# Side-chain swaps in a minibinder against Rpo7

The target was Rpo7, a subunit of the archaeal DNA-directed RNA polymerase.

Target sequence: MITEAQRNVRIPPKDLGEDISDVIGSLSSETYEGRLEENKSITVLVGDAVPEGPGRIVHGDGAVYQTVKMKQLSYFLVENEVIEGIVVDVLKFGAFIRFGPLDGLLHVSQIMDDRVDVDEANKKIVGKDTGRTLSVGDRVRARVVSIELNEKSPQDSKIGLTMKQPGLGRIEWIDEDAKKASGADPAADGKAAKKKAKPKSEGES

Starting binder, a helical protein of 80 residues: DRLMRKMYSVLEVFRDEPDAYRILKKDTDRFIREKLGLYRSEWNALLDFFSILLDKLEENGASDEIIDRFREHEFNVLFN

The site combined strand residues, including Leu105, His107 and Lys158, with loops bearing Lys92, Phe93, Val108, Gln110, Arg115 and Asp156. Here, every residue numbered above 80 belongs to the target, and the rest to the binder. All structures and binding effects were computed, not measured. Each candidate was made from, and compared with, the best design so far, called the reference.

## Tryptophan in place of Arg71, tyrosine in place of Phe75

On the binder's fourth helix, Arg71 lay against Val108, and Phe75 against His107 and Gln110. The candidate was predicted to outperform the starting design and became the reference. Trp71 reached His107, Val108 and Val116, Tyr75 kept its predecessor's partners, and Asp64 gained a salt bridge to Lys128. The broad indole probably covered more surface, though neither swap was tested alone.

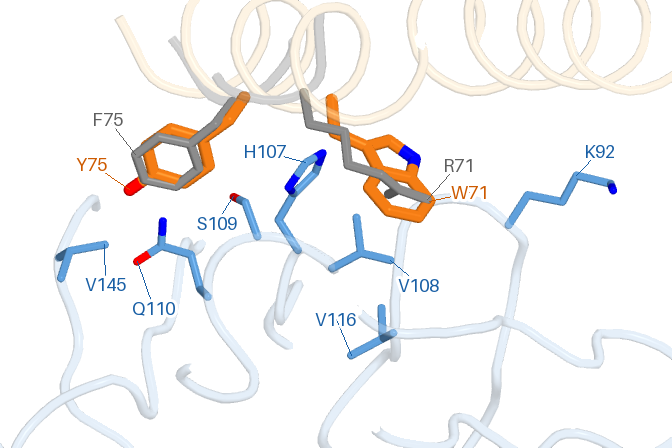
Tryptophan in place of Arg71 and tyrosine in place of Phe75 (old side chains gray, new orange), near target His107, Val108 and Gln110 (blue). Throughout, dashed lines are the polar contacts of just the one model drawn; only those that persist from model to model count as bonds in the text.

## Alanine in place of Leu36, tyrosine in place of Trp43

Leu36, on helix 2, had no lasting target contact; Trp43, on helix 3, touched Leu105 and Lys158. The modelled grip was tighter, and both swaps were kept. Tyr43 retained only Lys158, which lost its salt bridge to Glu42 but gained contact with Phe79 and a backbone hydrogen bond from Leu78. The smaller ring may have let helix 4 settle closer.

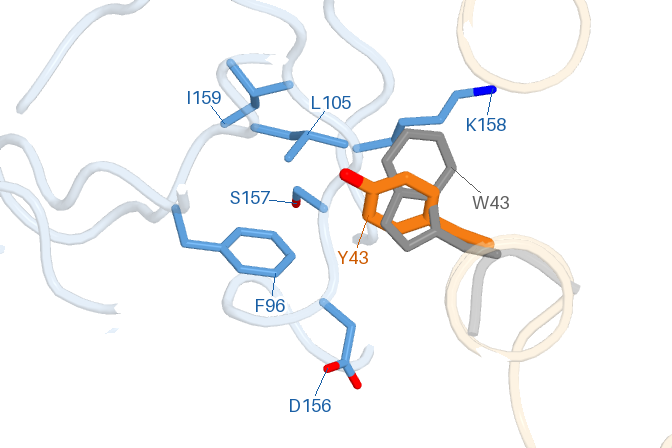
Tyrosine in place of Trp43, near target Leu105 and Lys158.

## Phenylalanine in place of Tyr43, glutamate in place of Trp71

Tyr43 rested on Lys158, while Trp71 covered His107, Val108 and Val116. With these swaps, predicted binding was greatly reduced, and the reference stood. No reliable arrangement of the complex emerged, so contacts could not show whether the missing hydroxyl or the missing indole mattered more.

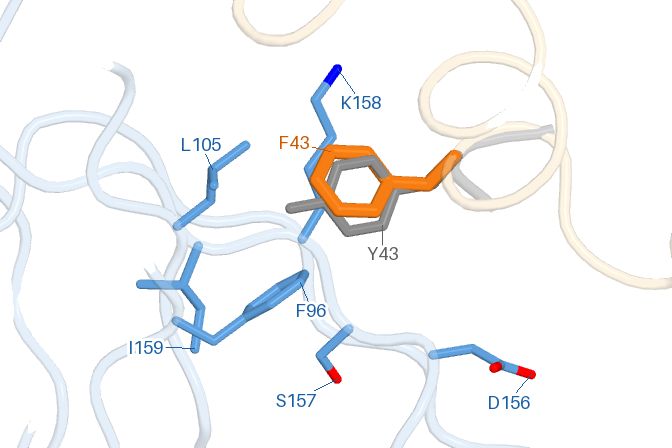
Phenylalanine in place of Tyr43, near target Phe96, Leu105 and Lys158.

## Threonine in place of Tyr75, tyrosine in place of Leu78

Tyr75 met His107 and Gln110, and Leu78 made the backbone hydrogen bond to Lys158. The pair appeared highly detrimental to computed binding and was dropped. The binder could not be placed with confidence. Threonine may have been too short, or the new tyrosine too bulky.

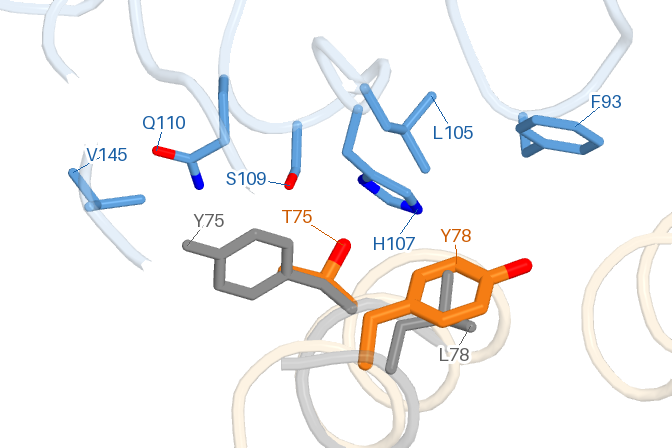
Threonine in place of Tyr75 and tyrosine in place of Leu78, overlaid on the earlier pose near target Leu105, His107 and Gln110.

## Isoleucine in place of Val10, alanine in place of Leu54

Val10, on helix 1, had no steady partner on the target; Leu54, on helix 3, leaned on Lys92. Predicted binding was stronger, making this the reference. Ala54 scarcely reached Lys92, while Trp71 gained Lys92 and Phe93, and Glu74 stopped packing against His107. Trimming the leucine may have let that loop meet the indole, although Ile10 could have contributed indirectly.

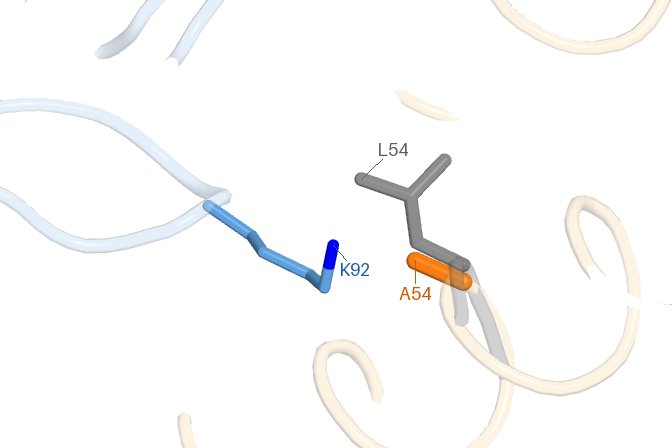
Alanine in place of Leu54, beside target Lys92.

## Arginine in place of Tyr8, glutamate in place of Asp19, lysine in place of Asn44

Tyr8 and Asp19, on the first two helices, made no persistent target contact; Asn44, on the third, grazed Asp156. The complex was predicted to form more readily, and all three swaps were carried forward. Lys44 formed a salt bridge with Asp156, a plausible source of the gain, though not an isolated one.

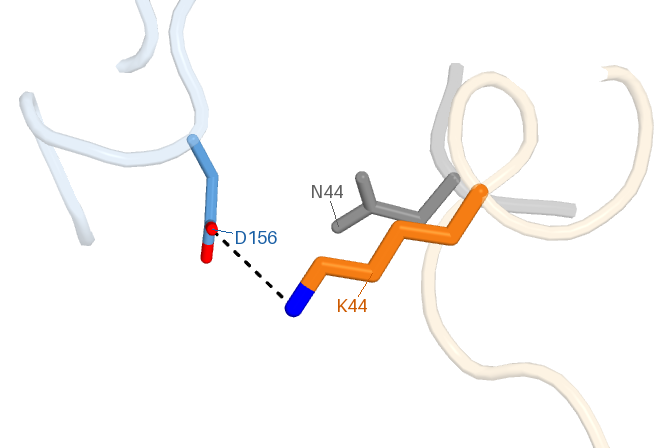
Lysine in place of Asn44, beside target Asp156.

## Tyrosine in place of Leu47, tryptophan in place of Asp64

Leu47, on helix 3, sat against Phe93, and Asp64, on helix 4, against Arg115. The candidate was predicted to fall far short of the reference and was discarded. Its placement was uncertain. Larger rings may have crowded the interface, and an acid near the target's arginine was also lost.

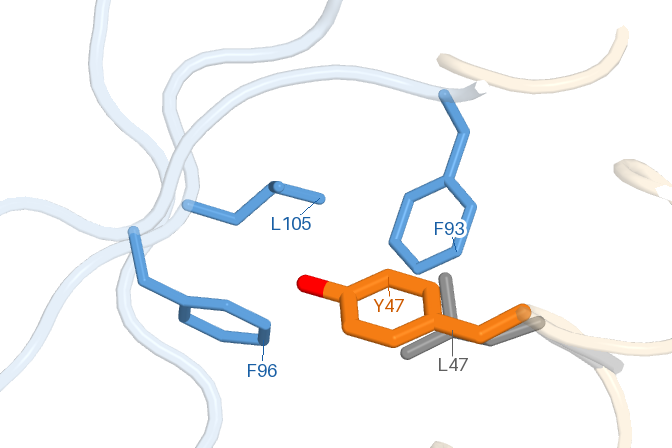
Tyrosine in place of Leu47, near target Phe93, Phe96 and Leu105.

## Aspartate in place of Leu38, glutamate in place of Trp71

Leu38, on helix 2, had no stable target contact, whereas Trp71 spanned Lys92, Phe93, His107 and Val108. The modelled grip was far looser, and neither swap was kept. Glu71 touched only Val108, although Glu74 again packed against His107. Lost aromatic coverage was a likely cause, but Asp38 might also have disturbed the binder's fold.

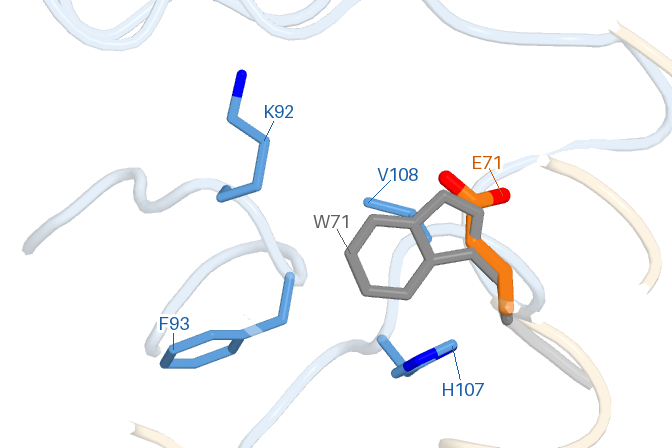
Glutamate in place of Trp71, among target Lys92, Phe93, His107 and Val108.

## Methionine in place of Tyr43, threonine in place of Asp55, arginine in place of Trp71

Tyr43 touched Lys158, Asp55 on helix 3 formed a salt bridge with Lys92, and Trp71 lay across the patch around Phe93 and His107. With these swaps, expected binding was sharply reduced, leaving the reference unchanged.

Met43 contacted Leu105 and Lys158, Thr55 only brushed Lys92, and Arg71 met Val108 and hydrogen-bonded to the Lys92 backbone. Lys44 lost its salt bridge, and Phe79 lost Ser146 and Lys158. New contacts, including a hydrogen bond from Ser41 to Asp156, apparently could not offset such widespread losses.

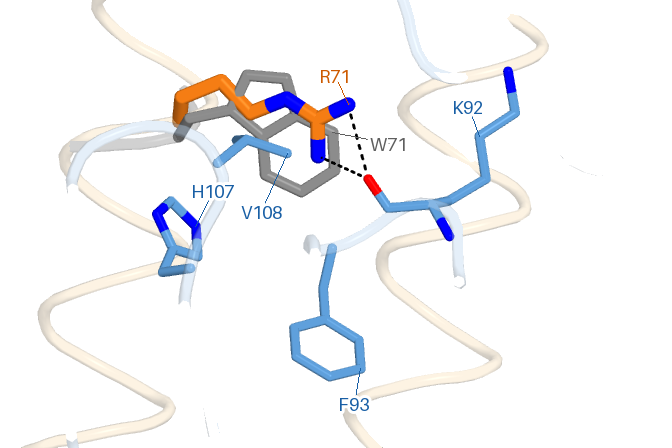
Arginine in place of Trp71, among target Lys92, Phe93, His107 and Val108.

## Methionine in place of Ala54, asparagine in place of Asp64

Ala54 hardly touched Lys92, and Asp64 rested against Arg115. The swaps appeared inconsequential for computed binding and were not adopted. Met54 packed against Lys92, and Asn64 still met Arg115. Unless opposing effects cancelled, neither a small residue at 54 nor a charge at 64 was essential.

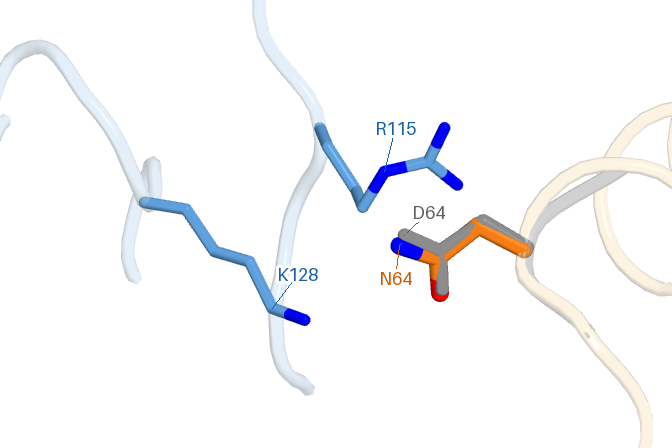
Asparagine in place of Asp64, near target Arg115 and Lys128.

## Threonine in place of Asp55, glutamate in place of Trp71

Asp55 paired with Lys92, which Trp71 also touched, along with Phe93, His107 and Val108. Predicted binding was much weaker, so the reference remained. Thr55 barely reached Lys92, and Glu71 kept only Val108. The new acid evidently replaced neither the salt bridge nor the indole's flat surface.

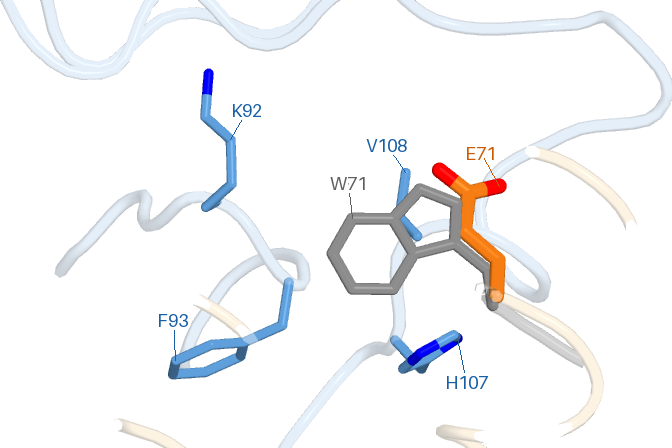
Glutamate in place of Trp71, with target Lys92, Phe93, His107 and Val108.

## Arginine in place of both Tyr43 and Glu74

Tyr43 lay along Lys158, and Glu74, on helix 4, hydrogen-bonded to His107. The complex was predicted to form far less readily, and the candidate was set aside. No dependable pose was found. Added positive charge may have been repelled by a site already rich in basic residues.

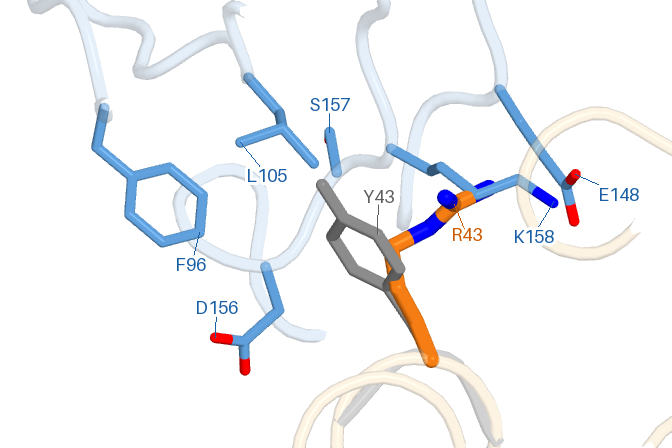
Arginine in place of Tyr43, overlaid on the earlier pose near target Glu148, Asp156 and Lys158.

## Glutamine in place of Lys44, valine in place of Ala54, phenylalanine in place of Trp71

Lys44 paired with Asp156, Ala54 skimmed Lys92, and Trp71 stretched from Lys92 to Val108. The candidate was predicted to underperform the reference and was not kept. Gln44 had no steady target partner, Val54 still skimmed Lys92, and Phe71 held Phe93, His107 and Val108 but not Lys92. Retaining a ring may explain why the decline was milder than in candidates with a charge at 71.

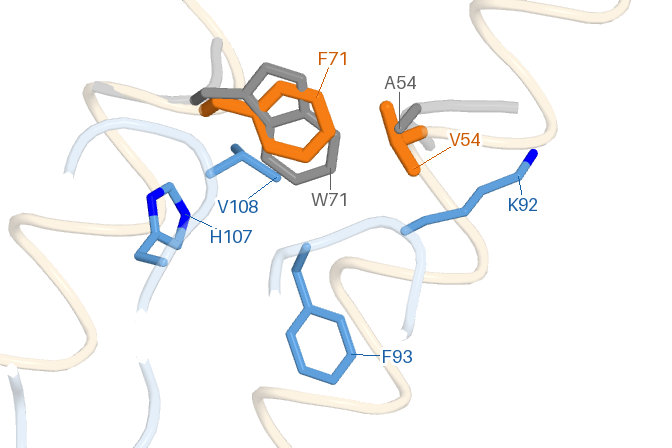
Phenylalanine in place of Trp71 and valine in place of Ala54, near target Lys92, Phe93 and His107.

## Phenylalanine in place of Tyr43, alanine in place of Asp68

Tyr43 contacted Lys158, and Asp68, on helix 4, formed a salt bridge with Arg115. The modelled grip was much looser, and the reference stayed. Phe43 met Leu105 and Lys158, while Ala68 had no lasting target contact. The broken salt bridge offered the simplest explanation, although both candidates with Phe43 fared poorly, so the hydroxyl may also have mattered.

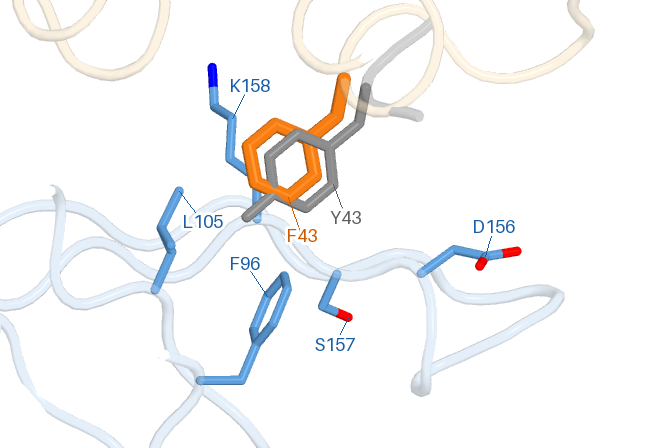
Phenylalanine in place of Tyr43, with target Leu105, Asp156 and Lys158.

## Tryptophan in place of Asp68, glutamine in place of both Tyr75 and Leu78

Along helix 4, Asp68 engaged Arg115, Tyr75 met His107 and Gln110, and Leu78 hydrogen-bonded to Lys158. With these swaps, predicted binding was severely reduced, and none was retained. The complex had no trustworthy pose, but losing a charge pair and packing surface together may have unseated the helix.

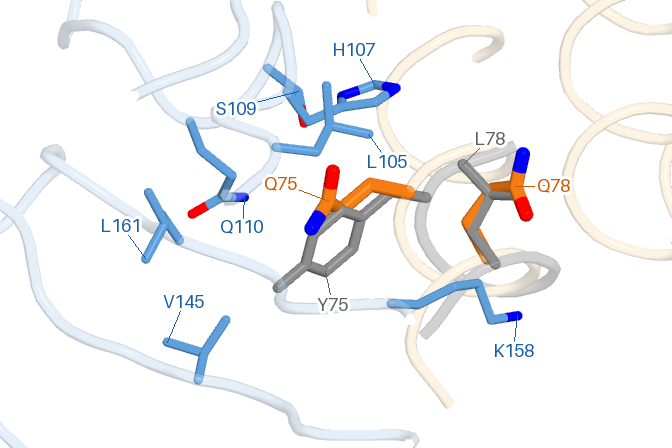
Glutamine in place of Tyr75 and Leu78, near target His107, Gln110 and Lys158.

## The resulting design and what Rpo7 favored

The best design came from the sixth candidate and was predicted to bind far better than the start. It carried Arg8, Ile10, Glu19, Ala36, Tyr43, Lys44, Ala54, Trp71 and Tyr75.

Final sequence: DRLMRKMRSILEVFRDEPEAYRILKKDTDRFIREKAGLYRSEYKALLDFFSILADKLEENGASDEIIDRFWEHEYNVLFN

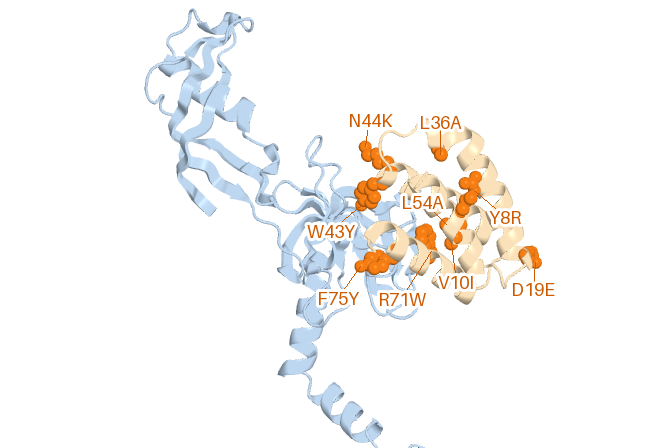
The final complex, with the target pale blue, the binder pale orange and side chains that differ from the start as orange spheres.

The predictions favored an aromatic face on binder helix 4: tryptophan at 71 across Lys92, Phe93, His107 and Val108, tyrosine at 75 against His107 and Gln110, and phenylalanine at 79 on the strands around Leu105. Helix 3 added leucine at 47 against Phe93 and tyrosine at 43 against Lys158.

Around this core, they favored complementary polar groups: acids at 55 and 58 for Lys92, at 68 for Arg115 and at 74 for His107, lysine at 44 for Asp156, and a backbone hydrogen bond from 78 to Lys158. Positions 54 and 64 seemed to tolerate moderate change. Since swaps always came in groups, the cautions were inferences: avoid charge at 71, short or flexible polar residues at 75, bulky rings at 47, 64 or 78, replacement of Tyr43, and removal of the acids at 55, 68 or 74.